# Nanobody substitutions against a Nocardia DUF4254 protein

Target, a DUF4254 domain-containing protein from Nocardia: MVGGQLLWYARDLAILHERRLVGRGGSIDTRPATVVEIERRRGELVMAIDDWVVRNVPQHRLGATLHTETIGAVIDRLAEASVRAHHALMTLDAHDDLLHSAWHHLAELADAYDDLVRDVLAGRRRLPEW

Starting nanobody, numbered sequentially: EVQLLESGGGLVQAGDSLRLSCAASGRTFSIIVMGWFRQAPGKEREFVAAISGFLGFTYYADSVKGRFTISRDNAKNTVYLQMNSLKPEDTAIYYCAALVNPDRPRVDDPEYYDYWGQGTQVTVSS

Computed backbone of the complex, before any changes:
Amino acid sequence: MVGGQLLWYARDLAILHERRLVGRGGSIDTRPATVVEIERRRGELVMAIDDWVVRNVPQHRLGATLHTETIGAVIDRLAEASVRAHHALMTLDAHDDLLHSAWHHLAELADAYDDLVRDVLAGRRRLPEW
Amino acid sequence: EVQLLESGGGLVQAGDSLRLSCAASGRTFSIIVMGWFRQAPGKEREFVAAISGFLGFTYYADSVKGRFTISRDNAKNTVYLQMNSLKPEDTAIYYCAALVNPDRPRVDDPEYYDYWGQGTQVTVSS
Repeated sequence: MVGGQLLWYARDLAILHERRLVGRGGSIDTRPATVVEIERRRGELVMAIDDWVVRNVPQHRLGATLHTETIGAVIDRLAEASVRAHHALMTLDAHDDLLHSAWHHLAELADAYDDLVRDVLAGRRRLPEW
Repeated sequence: EVQLLESGGGLVQAGDSLRLSCAASGRTFSIIVMGWFRQAPGKEREFVAAISGFLGFTYYADSVKGRFTISRDNAKNTVYLQMNSLKPEDTAIYYCAALVNPDRPRVDDPEYYDYWGQGTQVTVSS
């Protein structure tokens, strides 16, 4: 289960994903400097999550299967999917296939995250350190 | 299978506050939205508030915005409804609900929720 600190990092990631998705102003008003700044901040948050995981989550099981993404990268995907599902709910008709797809995608990622965390805590899976 | 258990209802005076709790158990990892609905005698069940599973995006009925706050404790799989500035019109049985099926997610429509608690009575006297 994600601790309170990780949830705050995830919420900060969601803010950045929301700004990229809906806060642009015009369809063409996404300036490269703003995009670079958002992506840099996302990278910093991903690293902060991964630092927290290294310090707080034991992974010393011989024979554990290596997972190819860090927890920070996984949480970044979840934050993006959450923002897109929320945006779809607020902007699309209830019968729109894109609304279904967005929420289905989020549900799949959430299930996969729960499985990953469970496996890591049980020592069946280990996370990359880099 | 998900089980939901509400608590915290009671009799209060207009202007008072009350906090409802909904504890989830069972296959809680499959819950994508948790919501609160209420039903006054002779009326249809109406949406109050909802919170999404991972990041906790919140949704409120217009009638409760600014007075009610939904929140979640992920470690306890528990959702709370803080109800401030209560009015006699808030008198109802309050139900907790869980949405698991993402096919047609509508947070404000009771027909889209898959599991329901037993309800807890909130009575606001003038």

Every structure here, and every gain, loss or tie in binding, is computed rather than measured.

## Design 1

The substitution is F to Q at position 57 in CDR2, where the ring rests on target S82, V83 and H86. Note that predicted affinity drops sharply, so the starting nanobody remains the lead. No reliable pose emerges, perhaps because a polar amide cannot replace a broad aromatic surface.

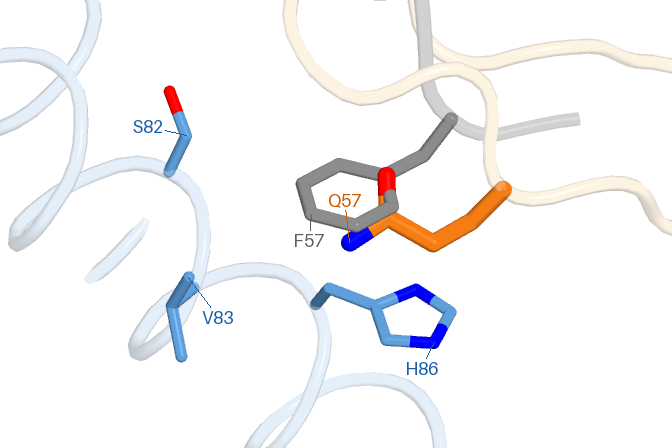
F to Q at position 57 beside target S82, V83 and H86, with the old side chain gray, the new one orange and the target blue. Dashes in these pictures mark polar contacts in a single prediction; some don't hold up in repeat predictions, and the text doesn't count them.

## Design 2

Also in CDR2, F to V at position 54 replaces a ring touching target A10 and L78. Introduced into this binder, it is a major setback for predicted binding. The model cannot place the variant confidently. Valine is hydrophobic too, but probably too short to reach both helices.

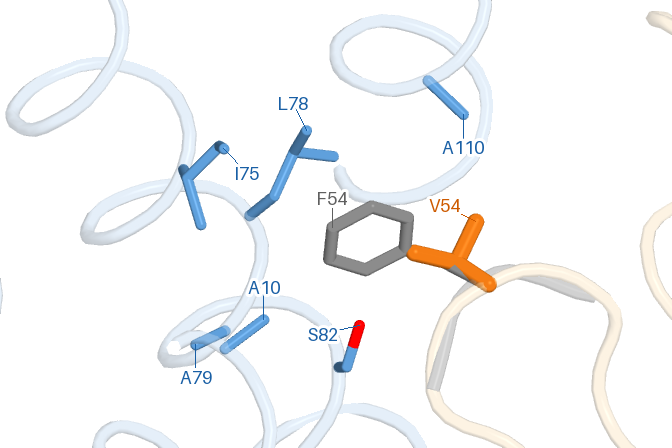
F to V at position 54, near target A10, L78 and A79.

## Design 3

This design combines F to L at position 29 (CDR1) with P to L at 105 and R to Y at 106 (CDR3). The old residues touch target D114, L99/W103 and A94, respectively. Compared with the current lead, its binding is predicted to be far worse. With no dependable pose, there are no contacts to explain why.

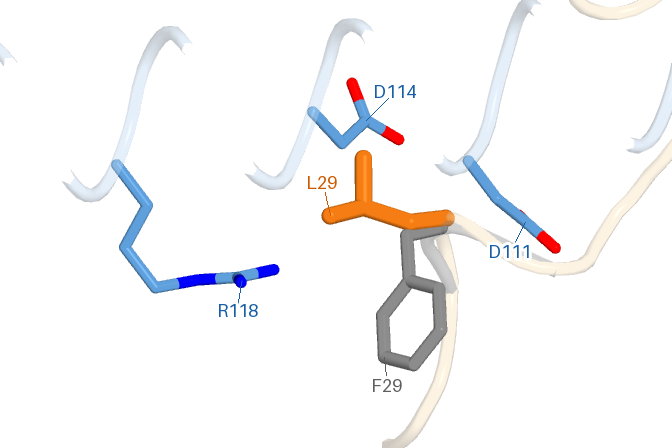
F to L at position 29, near target D111, D114 and R118.

## Design 4

F to L at position 29 now comes with P to V at 102 and D to R at 103. On the target, F29 touches D114, P102 touches W103, H104 and A107, and D103 makes a backbone hydrogen bond to H100. Predicted affinity improves, and this becomes the current lead.

L29 nestles against target V2, Y113, D114 and V117, and the backbones of binder L29 and S30 hydrogen-bond to D114. V102 keeps target W103 and H104, while R103 keeps the bond to H100. Better seating of CDR1 may explain the gain, though this design isolates no substitution.

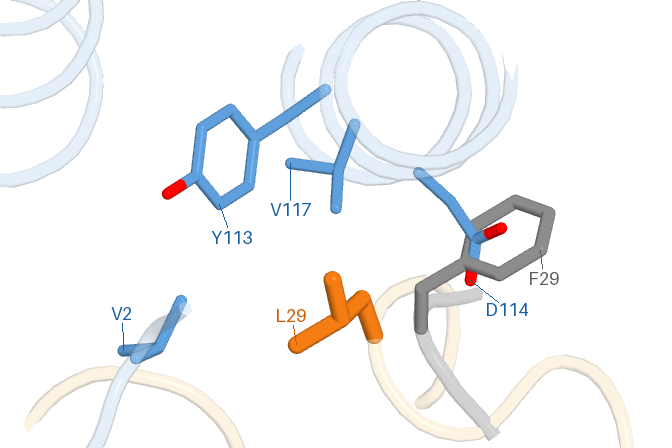
F to L at position 29, with target V2, Y113, D114 and V117.

## Design 5

Next is S to E at position 52, a CDR2 serine with no consistent target contact. It is an improvement for modelled binding and takes over as lead.

E52 hydrogen-bonds to target S82 and lies against W103 and L106, so its extra reach probably fills unused space. Elsewhere, binder T28 gains a backbone bond with target M1, while binder R27 loses a salt bridge to D114.

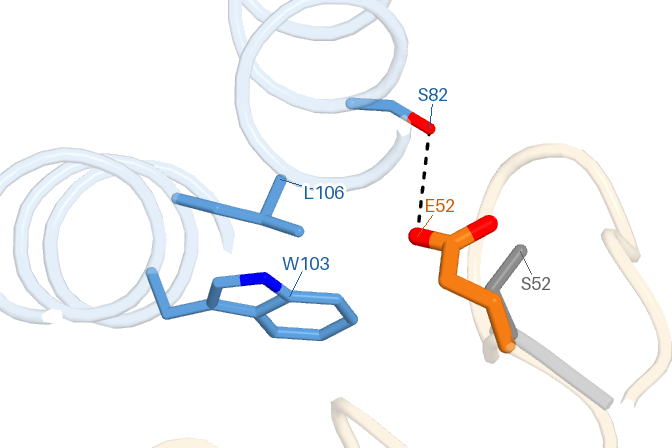
S to E at position 52, with target S82, W103 and L106.

## Design 6

The substitutions are L to D at position 29, E to S at 52 and P to L at 105. On the target, L29 contacts M1, Y113, D114 and V117, E52 bonds to S82, and P105 touches L99, H100 and W103. Against the current lead, computed binding is much poorer.

No convincing pose forms. The previous gain is undone, and aspartate probably suits neither the hydrophobic patch nor the neighboring target D114.

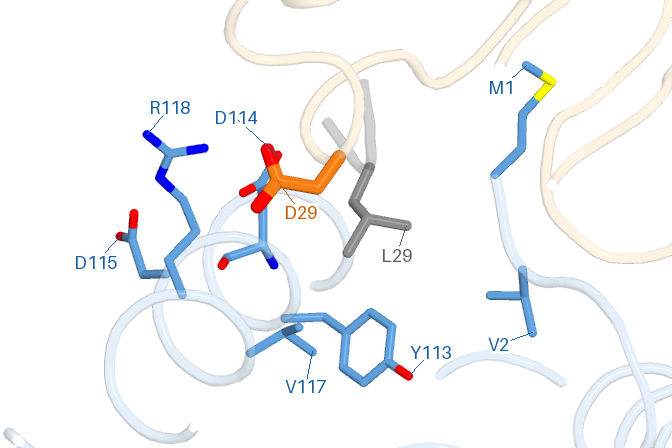
L to D at position 29, near target Y113, D114 and V117.

## Design 7

Here P to L at position 105 stands alone, removing the proline against target L99, H100 and W103. Expected affinity stays about the same, and the lead is unchanged. Leucine keeps only W103, suggesting that the proline's other contacts contribute little.

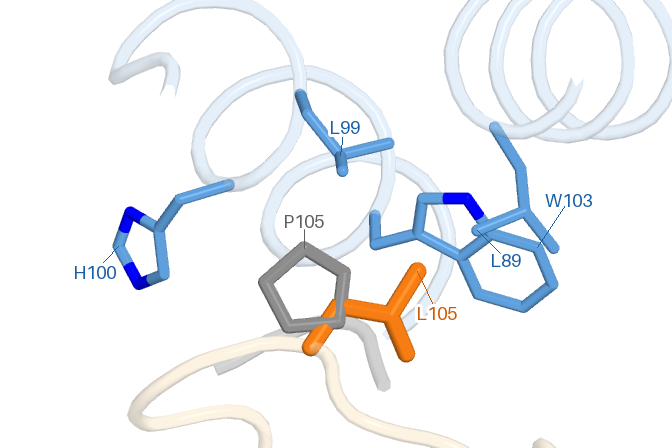
P to L at position 105, with target L99, H100 and W103.

## Design 8

This design makes L to Y at position 29, F to K at 57 and V to F at 102. The old side chains meet the target around Y113/V117, V83/H86 and W103/H104/A107, respectively. Together, the substitutions are a severe setback for predicted binding.

The pose is uncertain. The added rings may crowd their sites, and lysine lacks the flat face of F57, but these effects cannot be separated.

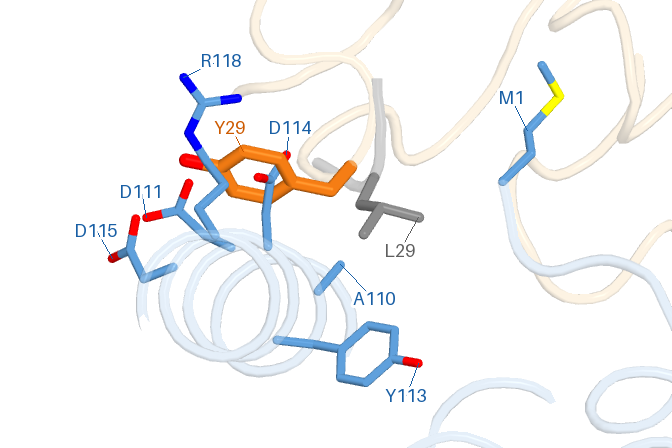
L to Y at position 29, near target M1, Y113 and D114.

## Design 9

L to A at position 55 joins R to D at 103 and P to L at 105. L55 sits on target A10, A14 and S82, R103 grazes H100, and P105 touches L99, H100 and W103. Modelled binding comes out far below the current lead's.

The nanobody docks differently, with L105 on target R19, V22 and I28, and D103 near the like-charged target E18. Trimming L55 may have loosened the original pose.

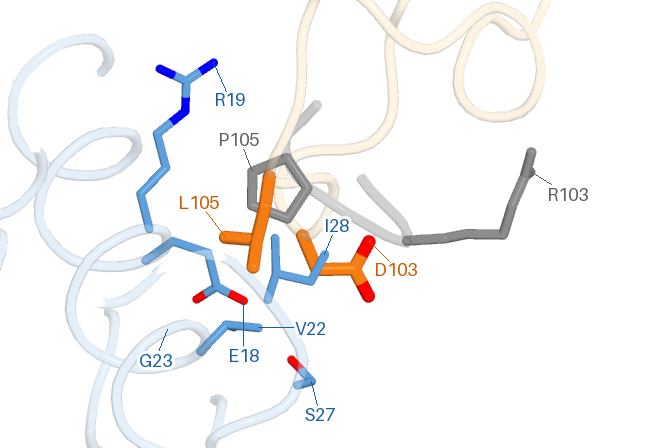
P to L at position 105 and R to D at 103, with target E18, R19, V22 and I28.

## Design 10

The substitutions are F to Y at position 54, F to L at 57 and R to L at 104. On the target, F54 touches V2, A10, L78 and A79, F57 covers V83 and H86, and R104 hydrogen-bonds to H95. Note that predicted affinity falls steeply.

No trustworthy pose results. A hydroxyl in a nonpolar site, a lost ring and a lost hydrogen bond could each contribute.

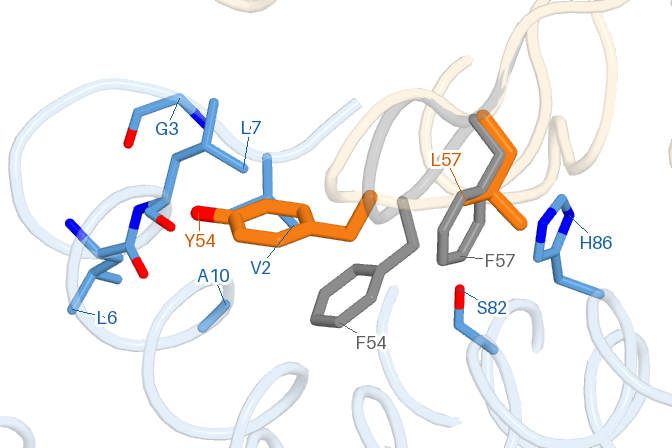
F to Y at position 54 and F to L at 57, near target A10, S82 and H86.

## Design 11

L to F at position 29 restores the original ring where leucine contacts target M1, Y113, D114 and V117. This is a setback for computed binding.

F29 touches only D114, and the backbone bonds from binder positions 28, 29 and 30 disappear. Leucine apparently lets the whole loop settle closer, which supports its part in design 4's gain.

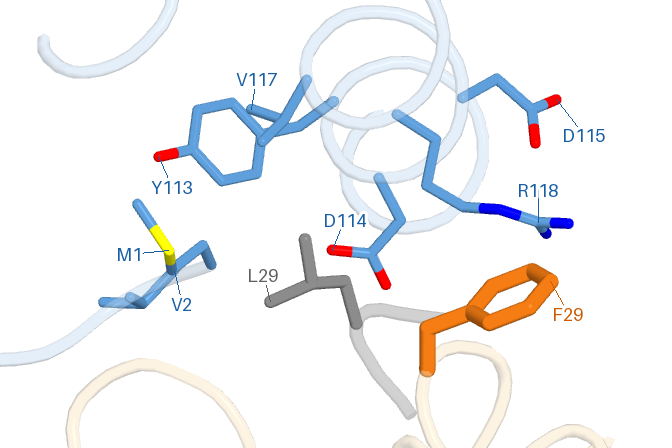
L to F at position 29, with target M1, Y113, D114 and V117.

## Design 12

R to Y at position 106 replaces an arginine that just brushes target A94. Set against the current lead, predicted binding is about equal, so arginine stays.

Tyrosine rests on A94 and hydrogen-bonds to its backbone and to target H95. Those bonds may merely replace bonds to water.

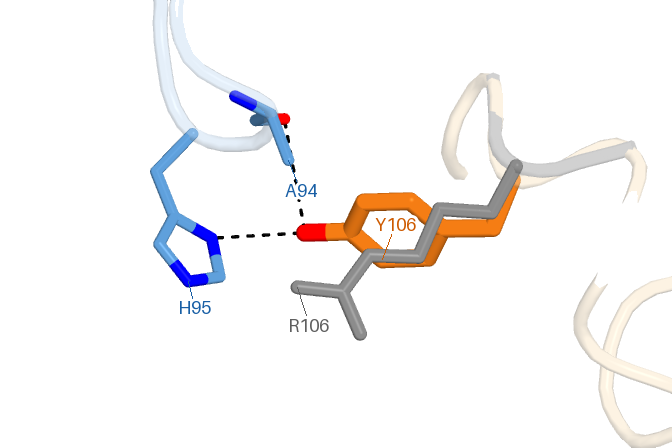
R to Y at position 106, with target A94 and H95.

## Design 13

CDR3 receives R to K at position 103, P to L at 105 and V to I at 107. R103 skims target H100, P105 touches L99, H100 and W103, and V107 meets L89. Predicted affinity rises, and all three substitutions carry forward.

K103 makes a backbone hydrogen bond to H100, I107 keeps L89, and L105 has no lasting contact. Binder R104 gains a salt bridge to target D97, and R106 settles onto A94. The loop may sit better overall, but no single substitution can take the credit.

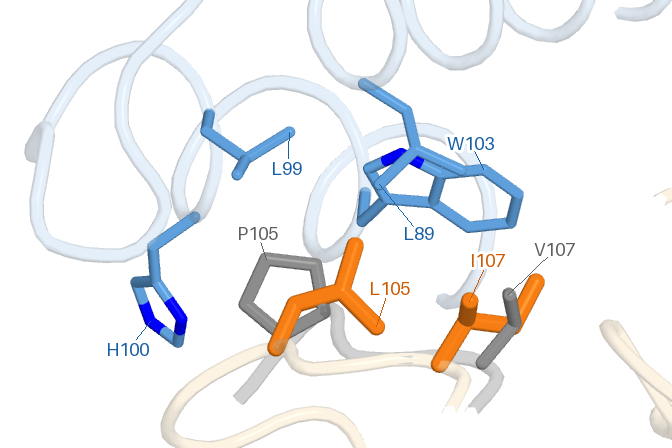
P to L at position 105 and V to I at 107, with target L89, L99, H100 and W103.

## Design 14

This design has L to D at position 29, F to L at 54 and L to A at 105. L29 occupies the target's Y113/V117 patch, F54 touches A10, L78 and A79, and L105 has no stable partner. The combination is a large setback for expected binding.

The model finds no secure pose. Positions 29 and 54 are the likelier causes, since both alter established hydrophobic contacts.

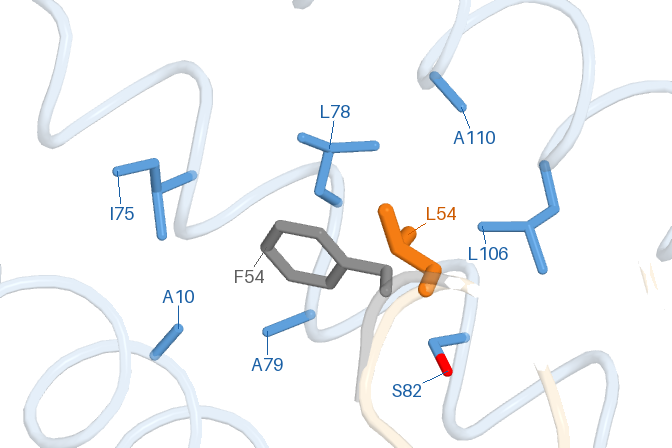
F to L at position 54, with target A10, L78 and A79.

## Design 15

The substitutions are R to F at position 27, S to D at 30 and Y to F at 59. R27 forms salt bridges with target D111 and D115, S30 hydrogen-bonds to D111 and D114, and Y59 bonds to H86 while touching L89 and M90. Relative to the current lead, predicted binding is far weaker.

The pose is unresolved. CDR1 trades a positive charge for a negative one beside an acidic patch, and position 59 loses its hydroxyl, so either could be responsible.

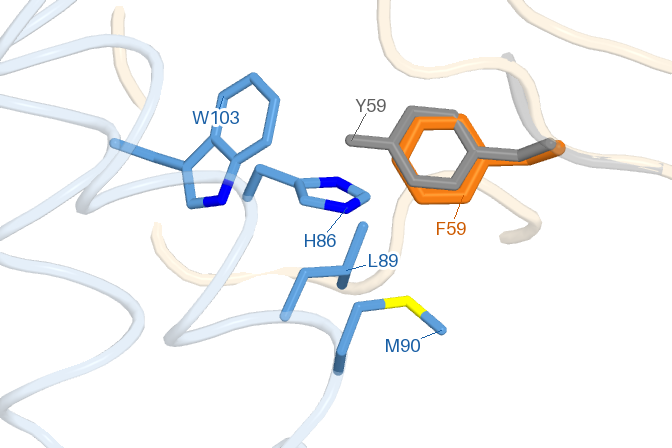
Y to F at position 59, near target H86, L89 and M90.

## What this target wants

Design 13 is the overall best, with a confidently modelled interface and far better predicted binding than the start: EVQLLESGGGLVQAGDSLRLSCAASGRTLSIIVMGWFRQAPGKEREFVAAIEGFLGFTYYADSVKGRFTISRDNAKNTVYLQMNSLKPEDTAIYYCAALVNVKRLRIDDPEYYDYWGQGTQVTVSS

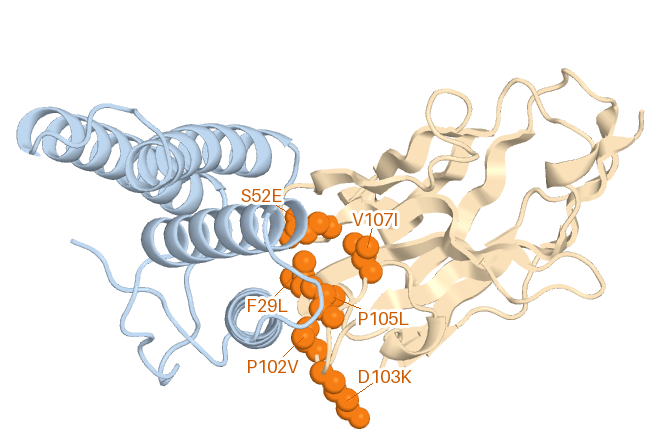
The final complex, with the target pale blue, the binder pale orange and side chains that differ from the start as orange spheres.

In CDR2, the predictions favor phenylalanine at 54 against target A10, L78 and A79, phenylalanine at 57 over V83 and H86, and glutamate at 52 reaching S82. In CDR1, they favor leucine at 29 beside target Y113 and V117. Single substitutions support each of these.

Evidence from combined substitutions, which is less direct, favors keeping binder L55 and Y59, with R27 and S30 facing the target's acidic D111, D114 and D115. In CDR3, the best model uses V102 on target W103 and H104, a backbone bond from 103 to H100, R104 paired with D97, and I107 on L89. Positions 105 and 106 each tolerate the one swap tested alone.

The predictions argue against shrinking F54, making 57 polar or putting a ring at 29, and more tentatively against acidic residues at 29 or 30.